Engineer: The binder covers a patch of phosphopantetheine adenylyltransferase from Micromonospora where strands and loops meet the end of a helix, exposing both acidic and basic side chains.

The target is: MVPVHGSLAVYPGTFDPFTPGHRDLVARARVMFDQIIVLLAVNADKRPTAEATARAVHVRDAMPAAWGNVEVDTWTGLTTAYCLRRGATVIVRGLRTAADLRHEYQLAAMNEQLGIQTVWLPSRPQLAATSSTVARAYRSAQSAR

The starting antibody Fv is: VH: QVQLQESGPGLVKPSETLSLTCTVSGFSVSRVAVHWVRQAPGKGLEWLGVILSNGITHYNTPFTSRLTISVDTSKNQFSLKLSSVTAADTAVYYCARRKSTYFDHWGQGTLVTVSS VL: EIVLTQSPDFQSVTPKEKVTITCRASQSVSRYLHWYQQKPDQSPKLLIKHATRLESGIPSRFSGSGSGTDFTLTINSLEAEDAATYYCQQGYDVNATFGQGTKLEIK

In silico complex, binder last:
Amino acid sequence: MVPVHGSLAVYPGTFDPFTPGHRDLVARARVMFDQIIVLLAVNADKRPTAEATARAVHVRDAMPAAWGNVEVDTWTGLTTAYCLRRGATVIVRGLRTAADLRHEYQLAAMNEQLGIQTVWLPSRPQLAATSSTVARAYRSAQSAR
Amino acid sequence: QVQLQESGPGLVKPSETLSLTCTVSGFSVSRVAVHWVRQAPGKGLEWLGVILSNGITHYNTPFTSRLTISVDTSKNQFSLKLSSVTAADTAVYYCARRKSTYFDHWGQGTLVTVSS
Amino acid sequence: EIVLTQSPDFQSVTPKEKVTITCRASQSVSRYLHWYQQKPDQSPKLLIKHATRLESGIPSRFSGSGSGTDFTLTINSLEAEDAATYYCQQGYDVNATFGQGTKLEIK
């Protein structure tokens, strides 16, 4: 797959913890963009800088070293401010449920006013726990058509 | 193959506007950004600016009042205009493709001399 | 603005010797530090990306190391064709900056 958006995309989150679901989303996103920044949201009021650095190291170590286009960074403030500083034009987000979609749409609409696009990827790393549920939902949607 | 080619007049008079074009091939101008960099004779590399795919421009601070960078997607071309030039603007001007954080392909450069 | 300071500014070296060029950033650039070679009357040529990754087609005698603020370009056995000016560049910001350059000459 050839990247079709700007050369640098940002995947923001708290990642506390960084889960296999987050890792899977990065694996899919990294083939869509030249570079992915996994951006750890840091609340400076509640977490020292050393703790944030340690979390960033842990998050990076949870992903293969061979993923040369993936980096982890930390940020206090709006993700869009980070994007503007780095020249990133895309934010990548995961979607777990339909309930998330309303909130995600509102965020994306606000970001679009700053020229920053959002790409959503559906979560799939719950395969062992939710595979039968996902399969039933899929079959139900096909039957309603 | 990725190629970048600068073109424009080699001589510009003081106080006038320097105008250059970078024509690219082997990639889409809507997918990656092309940056402008210059090098005065015998001096180092100086980053000038970029227009991103969303239309946002970033210019090196000394040039913010004089520099305009634009793109024509139908022609696969980037343009640079530098107004009110002086002899200090004499340089080789490069366009370079930025792949994420580094410049992987450079044009051959074009010398622009600012002289009466 | 992230300022990159190279050392040395100039070095005259004997063929087959090891050459080390340093680049120091005024603030962390993570691993987004890249190295370029420029020969007289030529465009810059990418040598090393992301501090340590050799660009395709670049001889293995070139290597890079470092992260954060302190970076090194090494040429393990200098050849005559390596006479050039070398630049580091940070890509942490969209506003790229370059080091002032290090000129290598062959004795």

How should I read the comparisons?

Analyst: Every structure and outcome here is computed, and none is confirmed by experiment. HC and LC mark the binder's heavy and light chains, and unprefixed residues are the target's. Numbering is sequential along each chain.

Engineer: Could two LC swaps, G to K at position 91 and D to E at position 93, give a tighter hold?

Analyst: No, the predicted hold is far looser, so the starting design remains the current lead. In CDR-L3, LC G91 grazes R86 and LC D93 forms a salt bridge with R85. The variant cannot be placed reliably on the target. Lysine may crowd the loop, or glutamate may misalign the bridge, but their effects can't be separated.

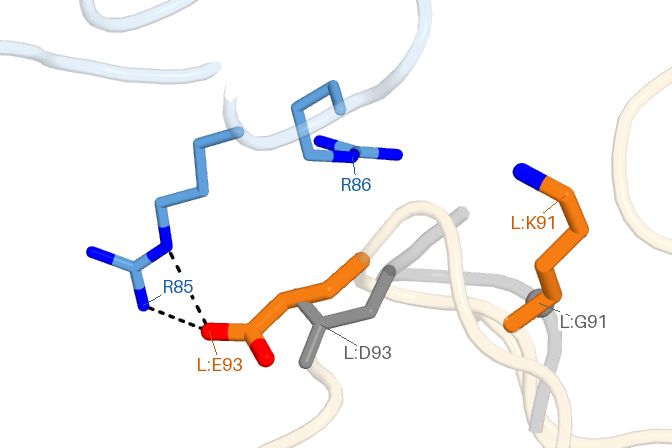
LC G to K at position 91 and D to E at position 93 near R85 and R86, with old side chains gray, new ones orange and target residues blue. Here and below, any dashes link polar atoms that lie close in one sampled model; the text counts only contacts that most of the models share.

Engineer: How does LC S to N at position 30 affect the thermodynamic favourability of binding?

Analyst: It is predicted to go up, and this becomes the current lead. In CDR-L1, serine only brushes E71, while asparagine lightly touches E71, V72 and D73. LC Y92 also gains packing against D73 and R85, so the longer polar side chain may help settle the neighbouring loop.

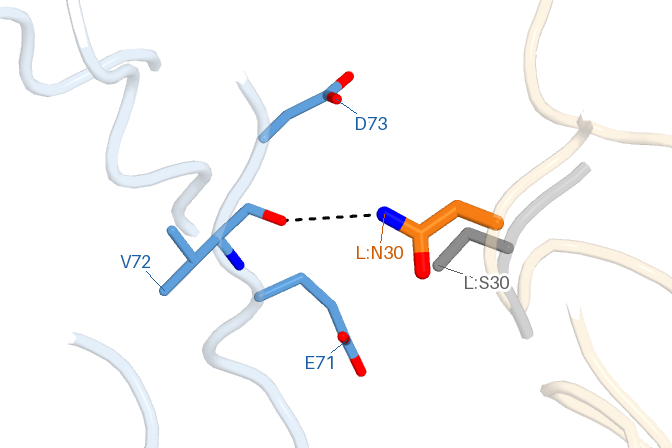
LC S to N at position 30, beside E71, V72 and D73.

Engineer: Is the variant with HC H to Y at position 58 a stronger binder?

Analyst: No, it is predicted to be weaker and is dropped. This CDR-H2 histidine skims L84, whereas tyrosine hydrogen-bonds to that residue's backbone. The contacts don't explain the loss.

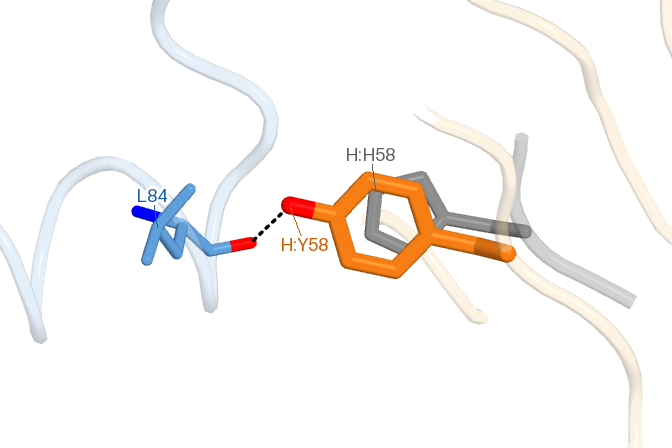
HC H to Y at position 58, beside L84.

Engineer: With HC S to N at position 53 and LC Y to S at position 32, does the binder become less sticky?

Analyst: No, it is modelled as far stickier, and both swaps join the current lead. HC S53 hardly reaches T89, but asparagine hydrogen-bonds to it. LC Y32 hydrogen-bonds to Q35 and lies against Q35, I37, E71 and R86, while serine keeps only faint contacts. LC N30 also gains a hydrogen bond to E71. Removing the ring may let CDR-L1 sit better, though neither swap can take the credit alone.

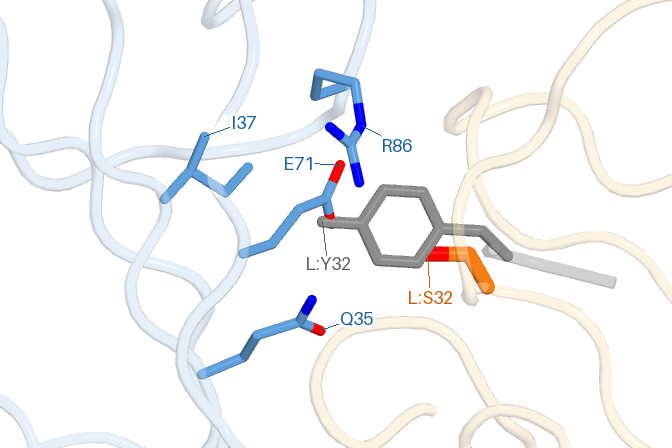
LC Y to S at position 32, among Q35, I37, E71 and R86.

Engineer: Would HC R to K at position 31 disrupt binding?

Analyst: No, predicted binding looks undisturbed, and the current lead keeps arginine. This CDR-H1 residue brushes V2, P3, H5 and G6, and lysine brushes H5, G6 and S7. Exchanging like charges at such a loose contact plausibly changes little.

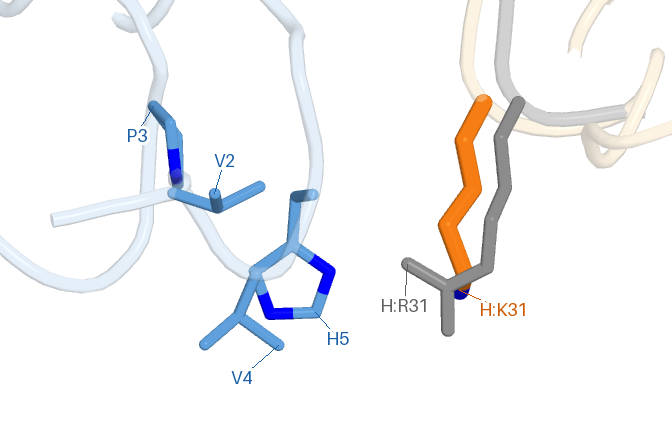
HC R to K at position 31, near V2, P3, V4 and H5.

Engineer: Could LC V to W at position 94 tighten the hold?

Analyst: No, the computed hold is looser, so valine stays. Both residues make a backbone-to-backbone hydrogen bond with R85 and rest on G87. Tryptophan adds packing against T89, and HC I56 meets L114. However, HC N54 loses its bond to the G115 backbone, and LC Y92 its packing against D73. The bulky ring may shift the surrounding interface.

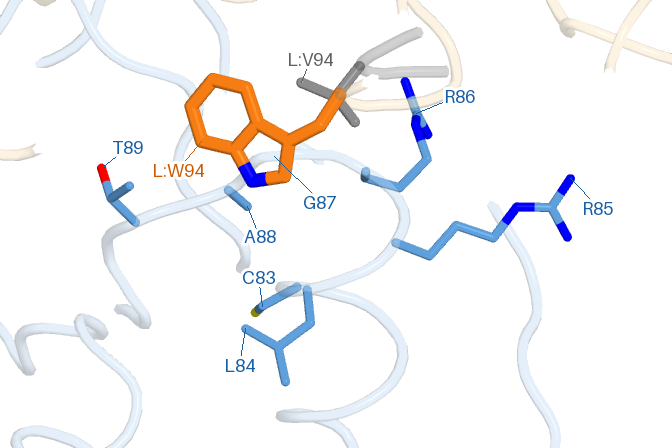
LC V to W at position 94, along the target stretch from C83 to T89.

Engineer: What does LC N to Y at position 30 do to the favourability of binding?

Analyst: It goes down in the prediction, so asparagine stays. Both side chains lie against E71, but tyrosine trades the hydrogen bond to E71 for one to D73. With serine also faring worse, a medium-sized amide seems to suit this acidic strand.

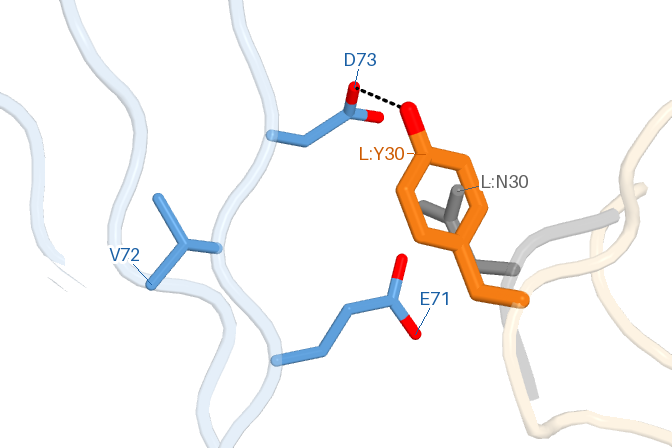
LC N to Y at position 30, beside E71, V72 and D73.

Engineer: Do HC T to N at position 101 and LC D to G at position 93 make a stronger binder?

Analyst: No, a far weaker one is predicted, and neither is kept. In CDR-H3, HC T101 grazes L8, Q35 and R86, and asparagine gains a hydrogen bond to Q35. Glycine, however, gives up the salt bridge from LC D93 to R85. Losing that charge pair and loosening the loop is a plausible cause, though the swap isn't isolated.

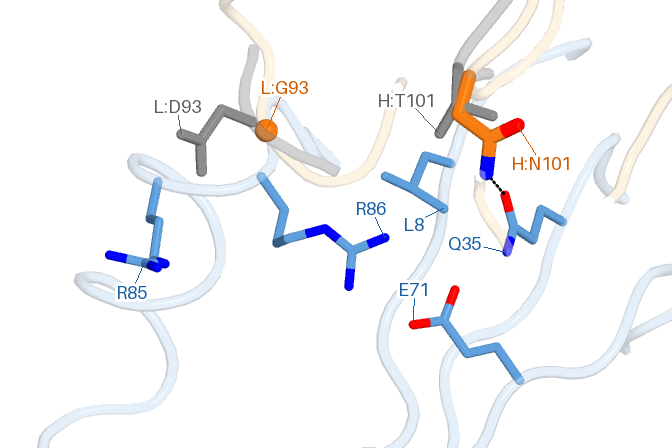
HC T to N at position 101 and LC D to G at position 93, with L8, Q35, E71, R85 and R86.

Engineer: Is the binder less sticky with HC S to H at position 100 and LC Y to F at position 92?

Analyst: Yes, it is predicted to be far less sticky, and the current lead stands. HC S100 hydrogen-bonds to Q35. LC Y92 hydrogen-bonds to D73, makes a backbone hydrogen bond with R86, and nestles against both and R85. The variant has no dependable bound arrangement to inspect. Phenylalanine's missing hydroxyl or histidine's bulk could be responsible.

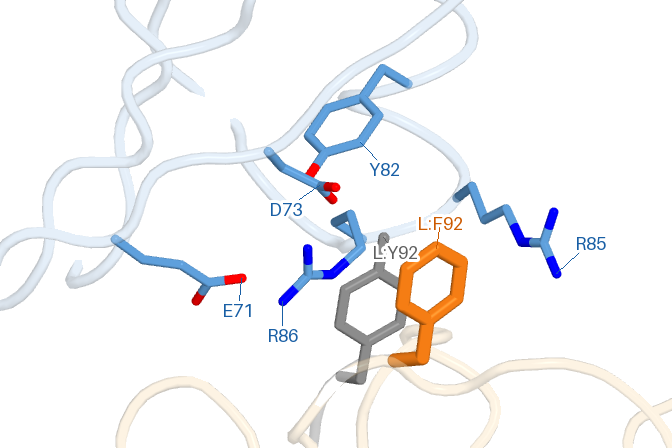
LC Y to F at position 92, among E71, D73, Y82, R85 and R86.

Engineer: Would two HC swaps, R to D at position 31 and S to I at position 100, disrupt binding?

Analyst: Yes, modelled binding suffers, and both are dropped. Aspartate, like arginine, only skims H5 and G6. Isoleucine replaces serine's hydrogen bond to Q35 with packing against G6, S7, L8 and D34. This partly polar spot may prefer a small hydroxyl, although the charge reversal could also contribute.

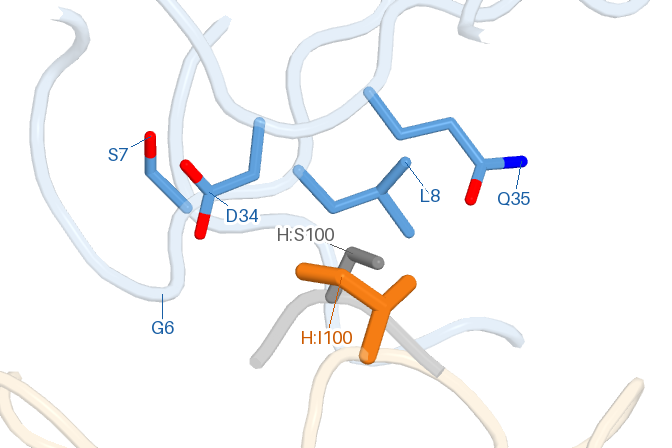
HC S to I at position 100, near G6, S7, L8, D34 and Q35.

Engineer: Could HC H to Y at position 58 give a tighter hold when made on the current lead?

Analyst: No, the predicted hold stays similar, and histidine remains. It now rests against L84, while tyrosine again bonds to the L84 backbone. That bond brings no gain in either background, and the differing outcomes suggest that the surrounding residues matter.

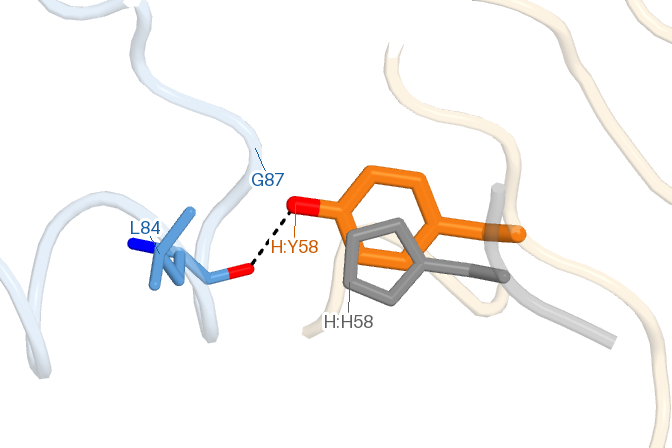
HC H to Y at position 58, with L84 and G87.

Engineer: How is favourability affected by HC T to L at position 101 with LC R to S at position 53?

Analyst: Computed favourability is essentially unaffected, so neither is carried forward. Leucine packs against Q35, which threonine only grazes. In CDR-L2, serine loses arginine's faint contacts with G68 and N69. The effects may both be small, or they may cancel.

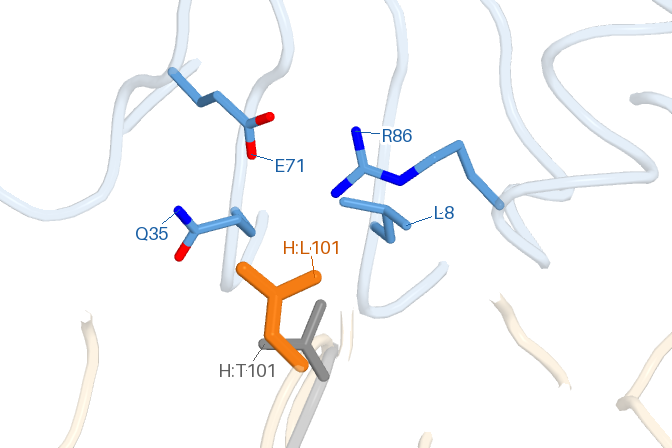
HC T to L at position 101, near L8, Q35, E71 and R86.

Engineer: Is the variant with LC Y to I at position 92 and LC D to E at position 93 stronger?

Analyst: No, it is expected to bind far more weakly, leaving the current lead in place. Its position on the target is too uncertain to assign contacts. Isoleucine's side chain cannot reproduce tyrosine's hydrogen bond to D73, and glutamate, despite keeping the charge, may meet R85 less well than aspartate does.

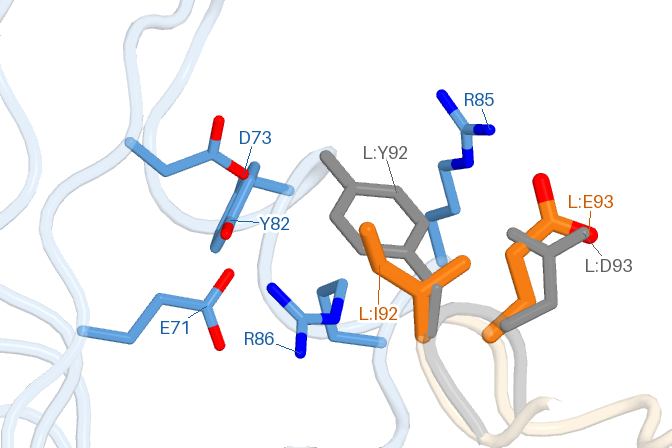
LC Y to I at position 92 and D to E at position 93, overlaid on the earlier design's pose beside D73, R85 and R86.

Engineer: With LC R to E at position 31 and LC H to R at position 50, does the binder become less sticky?

Analyst: No, it is predicted to be stickier and becomes the current lead. LC R31 pairs with E71 in the starting design but by now has no lasting contact, and neither does glutamate. In CDR-L2, LC H50 merely brushes Q35, whereas arginine forms a salt bridge with D34, hydrogen-bonds to its backbone and lies against N69. That long, positive side chain is the likelier explanation, though the swaps come together.

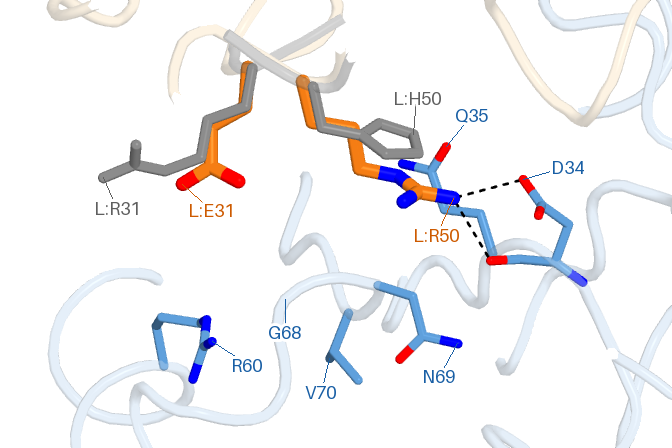
LC H to R at position 50 and R to E at position 31, with D34, Q35, G68 and N69.

Engineer: Which design is best overall?

Analyst: The current lead, predicted to bind far better than the start, with a confidently modelled interface. It carries HC N53 and LC N30, LC E31, LC S32 and LC R50.

Its sequence is: VH: QVQLQESGPGLVKPSETLSLTCTVSGFSVSRVAVHWVRQAPGKGLEWLGVILNNGITHYNTPFTSRLTISVDTSKNQFSLKLSSVTAADTAVYYCARRKSTYFDHWGQGTLVTVSS VL: EIVLTQSPDFQSVTPKEKVTITCRASQSVNESLHWYQQKPDQSPKLLIKRATRLESGIPSRFSGSGSGTDFTLTINSLEAEDAATYYCQQGYDVNATFGQGTKLEIK

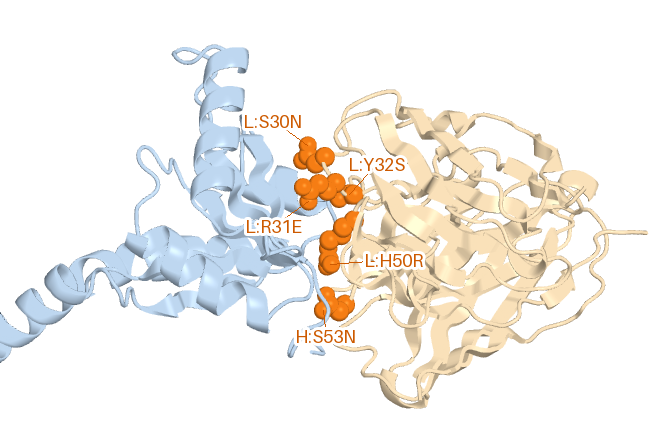
The whole final complex, with the target pale blue, the binder pale orange and side chains that differ from the start as orange spheres.

Engineer: So what does this target want from a binder?

Analyst: The predictions favour well-placed polar and charged partners. Around R85 and R86, they favour an aromatic hydroxyl at LC Y92, a short acid at LC D93 and a compact hydrophobe at LC V94. Amides suit LC N30, facing E71 and D73, and HC N53 and HC N54, facing T89 and the G115 backbone. Around D34 and Q35, they favour positive LC R50 and the hydroxyls of HC S100 and HC Y102, while small LC S32 bonds to R86.

They disfavour large rings at LC positions 30 and 94, and every variant altering LC positions 91 to 93 or HC position 100 fares worse. Preferences drawn from paired swaps remain tentative, and a new hydrogen bond alone does not ensure better predicted binding.